Minibinder design against a formylmethanofuran dehydrogenase subunit E domain-containing protein

A proline at the start of a helix is the landmark of this site on the target, a formylmethanofuran dehydrogenase subunit E domain-containing protein from an unclassified Synechococcus. The starting binder, 87 residues long, lays two helices across both the proline's surroundings and a hydrophobic helix near the target's N-terminus. All structures and outcomes here are model predictions, not experimental results.

Target sequence: MRKRWVLKPQQLPLLWMAIQLAVGIPALAHPSSSANPPAALEAATQRVTEIHGGAGPWAVVGYRMGMRALKELGLASPLPPTSPSRFVVEVIHESPLQIPFACIVDGLHAATGASLGKLNLKLVEVDSLDKMRSVVIHRETGKRVEFQVLPGFIAKYRELPPERLMAAGQEVLQMADEALFRLTIRP

Starting binder: GEKEKLIDRLFDELERAYNNAQRKRREYNRAVQDLENLMFKGGEDEEYRKRFRKLFAAVEEAYKIKERAREELAAVIVELLRVMLSD

Computed backbone of the complex, before any changes:
């Protein structure tokens, strides 16, 4: 073998850091003080997967919105699929009709049981991402919870490669609500 | 030799591309933070909606620029590795 060059002391650390930045490896998620027990995380993943086919970050954030809305509405969270209350909830997701933004509606379905066939789940087109929102309404009280995903969430999860989706979904499932969305409650 | 000089030049290019990608990532993160701060304060009047649209557009533009810088960095890494591994 011919004589090979030798890296200068600064070259290997630079190359390593550059590779990390170019690949986009996210910082390791820290356990939240509000982290769910492992069984609850598995149950949430299963519910989202049964509706959406995979528990990626966008369907999972929809599930988290639904979970929070049910609590604010004084209902079981998540709502059991056979619950009589499944007819009391109305869910509207307004988004560009594009993946991944529309995927939020399947997470809302997974948490609330609202569905197209019961006519209490709607996906409504808006013409820009800044108009995207999700609304969960208690039909009998008129109380409503409105959600808007945070720009930081959009920035982090907008264009993930397929192999990162499951890990990102698990990350989102463990994040605090305040890192995912802003909500407004209307009486 | 010649290969060593080429590798050194590519590492200089790598450093410039890395620093640029880092700078664009920080600018993007700041744009995101500015929009989140506005959302945190809240509002529903026309002045709020105009500010929101402006900051959202800035986030979208900074995202494109950040991604272009990341791709340029990746291209330098690929070229550097190709030269380092060649006979």

Each candidate is made from, and compared with, the reference, meaning the best design so far. Mutations are always in the binder.

Candidate 1. The bottom line on alanine in place of Glu15, tyrosine in place of Phe52 and isoleucine in place of Met84 is improved predicted binding. Tyr52 keeps the ring against target Asp130 and adds a hydrogen bond to target Gln148, which phenylalanine's side chain cannot make. Ala15 and Ile84 only graze the target, where their predecessors pack against it. The new bond is a plausible cause, though it is not tested alone. All three mutations carry forward.

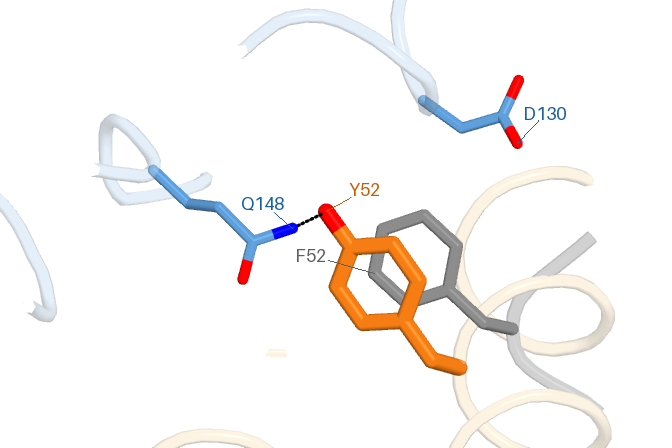
Tyrosine (orange) in place of Phe52 (gray), with target Asp130 and Gln148 in blue. The close-ups each come from a single predicted structure, whose polar contacts are dashed; the description keeps to bonds found in a majority of the models.

Candidate 2. The sequence containing lysine in place of Glu36, leucine in place of Phe56 and aspartate in place of Leu81 is predicted to bind far more loosely. In the reference, Glu36 meets target Pro151 and the Gly152 backbone, Phe56 rests on target Leu129 and Asp130, and Leu81 brushes target Leu15. The candidate cannot be placed reliably, so no new contacts are available to explain the loss. The reference stands.

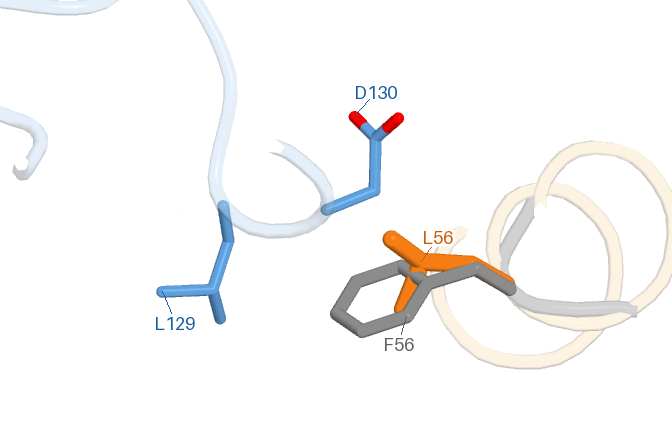
Leucine in place of Phe56, overlaid on the earlier pose beside target Leu129 and Asp130.

Candidate 3. For glutamate in place of Phe40 and valine in place of Ile77, the call is weakened predicted binding. Glu40 turns packing against target Arg182 into a salt bridge. Val77, one carbon smaller, keeps target Ala18 but loses Ile19. Thinner coverage of the hydrophobic helix may be responsible, although contacts around the proline also change. Neither mutation is kept.

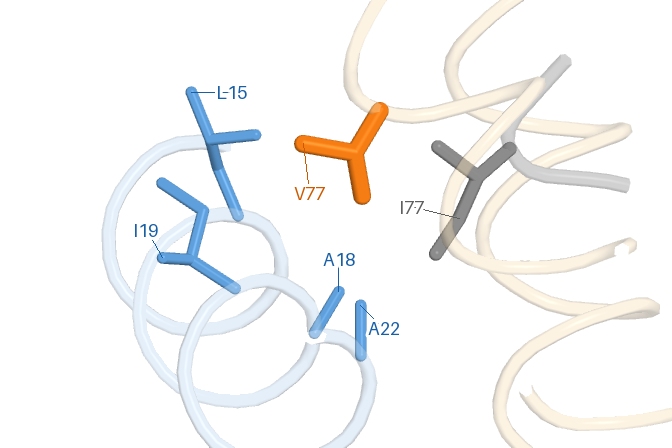
Valine in place of Ile77, with target Leu15, Ala18, Ile19 and Ala22.

Candidate 4. Lysines in place of Gln33 and Glu71 are evaluated next, and the result is a tighter predicted binder. Neither position touches the target consistently, before or after. Elsewhere, binder Tyr52 gains a hydrogen bond to the backbone of target Asp130, while binder Met39 leaves target Leu150. The contacts offer no direct explanation. This candidate becomes the reference.

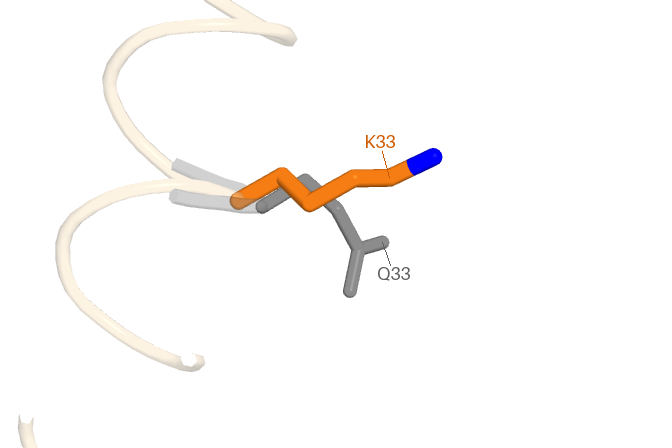
Lysine in place of Gln33, with no target residue near enough to draw.

Candidate 5. The annotation for lysine in place of Arg53 and leucine in place of Glu60 is a large drop in predicted affinity. Lys53 sits more firmly on target Asp130. Position 60 trades its salt bridge with target Arg158 for nonpolar contact with Pro151 and Ala155. Binder Phe56 and Val59 take up the proline as binder Val32 and Glu36 leave it. The cost cannot be assigned to either mutation alone, and the reference is unchanged.

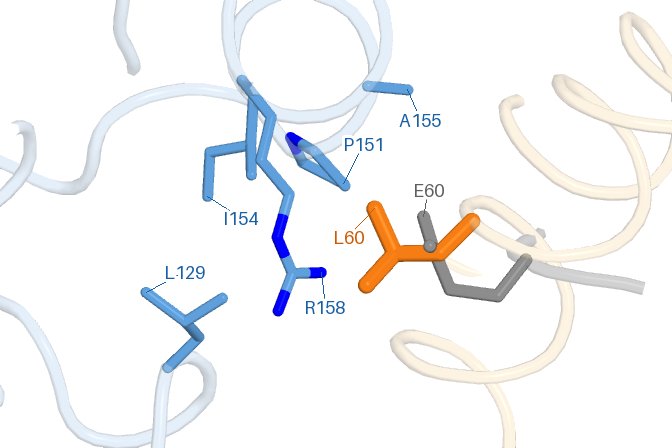
Leucine in place of Glu60, with target Pro151, Ile154, Ala155 and Arg158.

Candidate 6. Glutamate in place of Kin41's lysine and phenylalanine in place of Tyr52 add up to much poorer predicted binding. Position 41 has no lasting target contact in either form. Phe52 still lies against target Asp130 but loses the hydrogen bonds to its backbone and to target Gln148. The missing hydroxyl is a likely contributor, though the charge reversal may also matter. Both mutations are dropped.

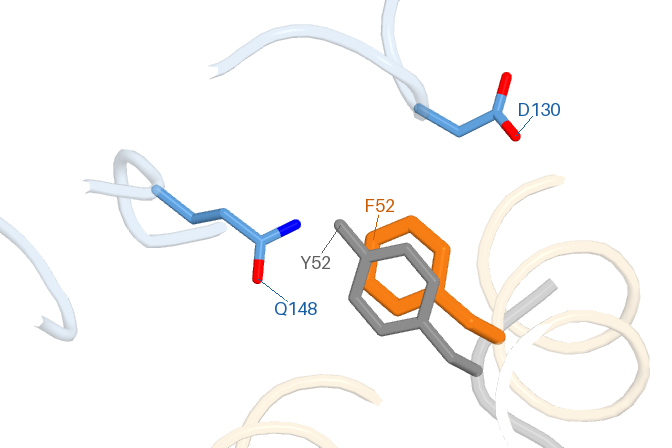
Phenylalanine in place of Tyr52, with target Asp130 and Gln148.

Candidate 7. The sequence with phenylalanine in place of Tyr52, tyrosine in place of Glu60 and leucine in place of Ile84 is modelled as binding far more loosely. The binder shifts, taking Phe52 to target Glu42 and Gln46, and Tyr60 to target Pro38, Leu41 and Gln174. Leu84 makes only glancing contacts. Losing the Tyr52 hydrogen bonds and the Glu60 salt bridge together may leave the original pose poorly anchored. The reference holds.

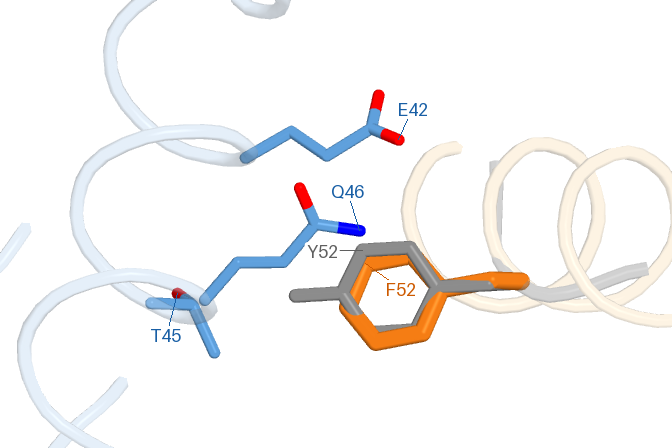
Phenylalanine in place of Tyr52 near target Glu42, Thr45 and Gln46, with the old binder overlaid on the new pose.

Candidate 8. For histidine in place of Leu35, glutamate in place of Phe40 and leucine in place of Glu60, the call is improved predicted binding. His35 stays on target Pro151, and position 40 leaves target Leu150 to skim Arg182. Leu60 gives up the salt bridge to target Arg158 but covers Pro151, Ile154 and Ala155, and binder Phe56 also reaches the first two. Fuller burial of this nonpolar patch may explain the gain. Yet Glu40 and Leu60 each appear in an earlier, weaker candidate, so the combination seems to matter. All three mutations enter the reference.

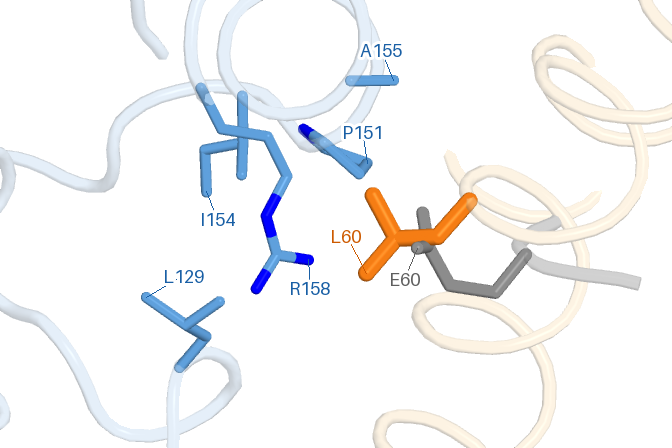
Leucine in place of Glu60, among target Leu129, Pro151, Ile154, Ala155 and Arg158.

Candidate 9. Isoleucine in place of Met39 and histidine in place of Tyr52 give a binder predicted to be about as tight as the reference. Ile39 keeps the contact with target Arg182. His52 stays against target Asp130 without bonding to Gln148, and binder Glu44 loses its salt bridge to target Arg186. Neither polar link appears essential here. The reference is retained.

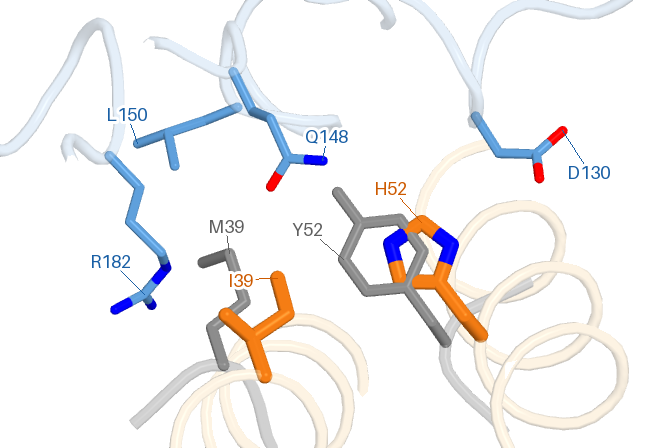
Isoleucine in place of Met39 and histidine in place of Tyr52, with target Asp130, Gln148, Leu150 and Arg182.

Candidate 10. Phenylalanine in place of Leu60, alanine in place of Leu73 and valine in place of Ile77 are together predicted to be strongly affinity-reducing. Phe60 leaves target Pro151 and Ile154, lying on Ala155, Arg158 and Glu159. Where Leu73 spans target Ala18, Leu21 and Ala22, Ala73 scarcely reaches Leu21, and Val77 again loses target Ile19. Poorer hydrophobic fit at both patches is the likely reason. None is kept.

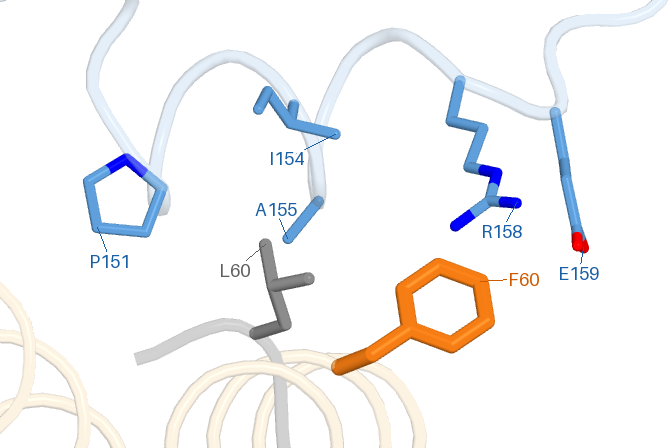
Phenylalanine in place of Leu60, with target Pro151, Ile154, Ala155, Arg158 and Glu159.

Candidate 11. The bottom line on leucines in place of His35 and Met39, with arginine in place of Phe56, is much poorer predicted binding. The binder repositions: residues 35 and 56 lose steady contact, and residue 39 moves from target Arg182 to Glu171. Phe56 normally bridges target Leu129, Asp130, Pro151 and Ile154, a largely nonpolar surface near Arg158 that may not suit a long, positive side chain. The reference stands.

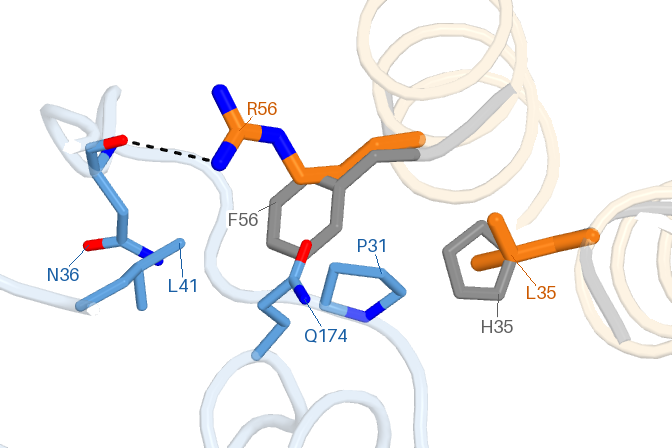
Arginine in place of Phe56 and leucine in place of His35 near target Pro31, Asn36, Leu41 and Gln174, with the old binder overlaid on the new pose.

Candidate 12. The sequence containing glycine in place of Glu40, phenylalanine in place of Tyr52 and aspartate in place of Phe56 is predicted to bind with roughly unchanged tightness. Position 40 remains marginal. Phe52 loses the bond to target Gln148 but contacts Leu129 as well as Asp130. Asp56 exchanges the ring's packing for a salt bridge to target Arg158, and binder Arg49 pairs with target Asp127. These charge pairs may offset the losses. The mutations are not carried forward.

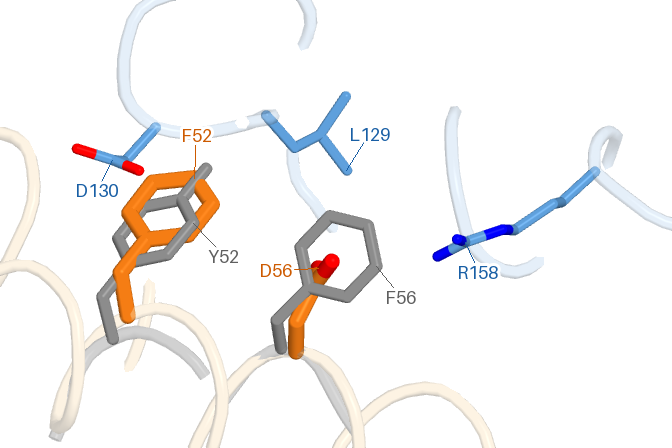
Aspartate in place of Phe56 and phenylalanine in place of Tyr52 near target Leu129, Asp130 and Arg158, with the old binder overlaid on the new pose.

Candidate 13. For aspartate in place of Tyr63 and phenylalanine in place of Leu81, the call is weakened predicted binding. Asp63 keeps target Ala155 but loses Lys156, forming no salt bridge despite the opposite charge. Phe81 engages target Leu15 and Ile19, where leucine only brushes Leu15. The added packing may fail to repay the loss of the tyrosine ring. Both mutations are set aside.

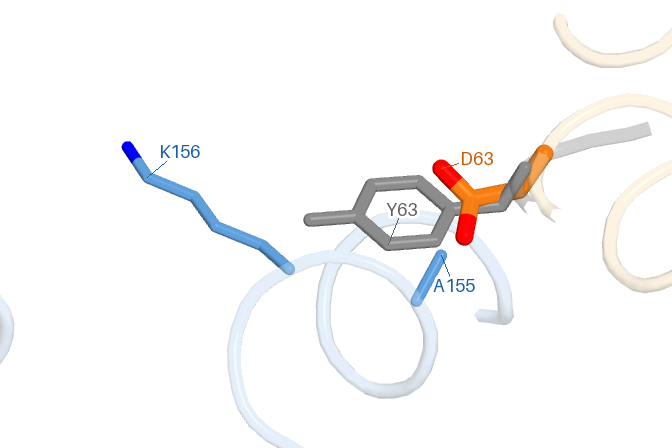
Aspartate in place of Tyr63, with target Ala155 and Lys156.

Candidate 14. Aspartate in place of Arg53, glutamine in place of Phe56 and methionine in place of Val59 yield a far looser predicted binder. Arg53's salt bridge to target Asp130 disappears and the pose changes, with Gln56 on target Leu150 and Met59 on Glu178 and Ala179, both having left Pro151. Repulsion between the aspartates and the missing ring could each contribute. The reference is unchanged.

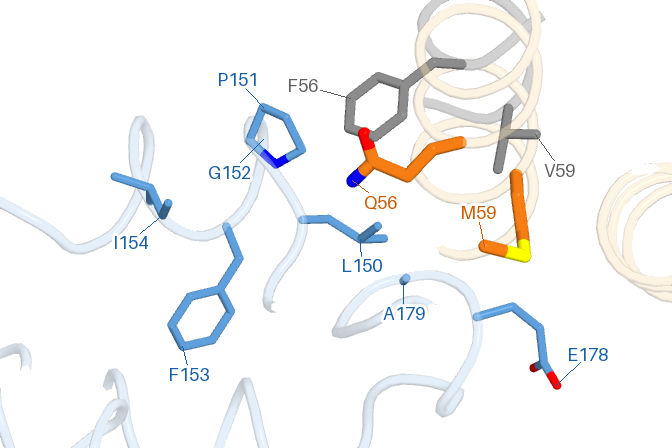
Glutamine in place of Phe56 and methionine in place of Val59, with target Leu150 through Ile154, Glu178 and Ala179.

Candidate 15. The annotation for phenylalanine in place of Tyr18 and leucine in place of Tyr52 is reduced predicted affinity. Phe18 preserves the packing against target Leu14, Met17, Ala18 and Leu21, whereas Leu52 holds neither Asp130 nor Gln148 of the target. This points to position 52, without isolating it. Neither mutation is kept.

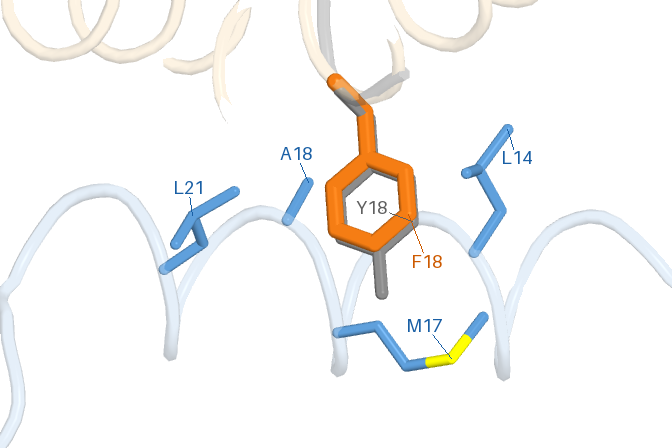
Phenylalanine in place of Tyr18, with target Leu14, Met17, Ala18 and Leu21.

The best design overall is candidate 8, which also carries the mutations of candidates 1 and 4. It is predicted to bind far better than the start, through a confidently modelled interface.

Final binder: GEKEKLIDRLFDELARAYNNAQRKRREYNRAVKDHENLMEKGGEDEEYRKRYRKLFAAVLEAYKIKERARKELAAVIVELLRVILSD

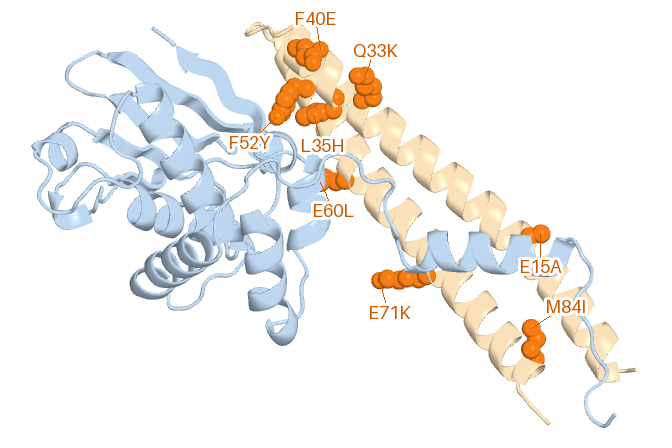
The final complex, with the target pale blue, the binder pale orange and side chains that differ from the start as orange spheres.

The predictions favor a binder that covers two patches. Along the target's N-terminal helix, they favor substantial hydrophobic side chains: binder Phe11, Leu14, Tyr18, Leu73 and Ile77, bordered by a salt bridge from Asp8 to target Lys8. Around target Pro151 and its helix, they favor binder His35, Phe56, Val59, Leu60 and Tyr63 together. Beside target Asp130, they favor a positive residue at binder position 53 and a ring at 52, where tyrosine also reaches target Gln148.

The predictions argue against shrinking binder positions 73 and 77, placing aspartate at 53 or 63, or putting leucine at 52. Candidates that replace Phe56 fare far worse, except the one whose aspartate pairs with target Arg158. Because every candidate combines mutations, each of these preferences is an inference that may depend on its neighbours.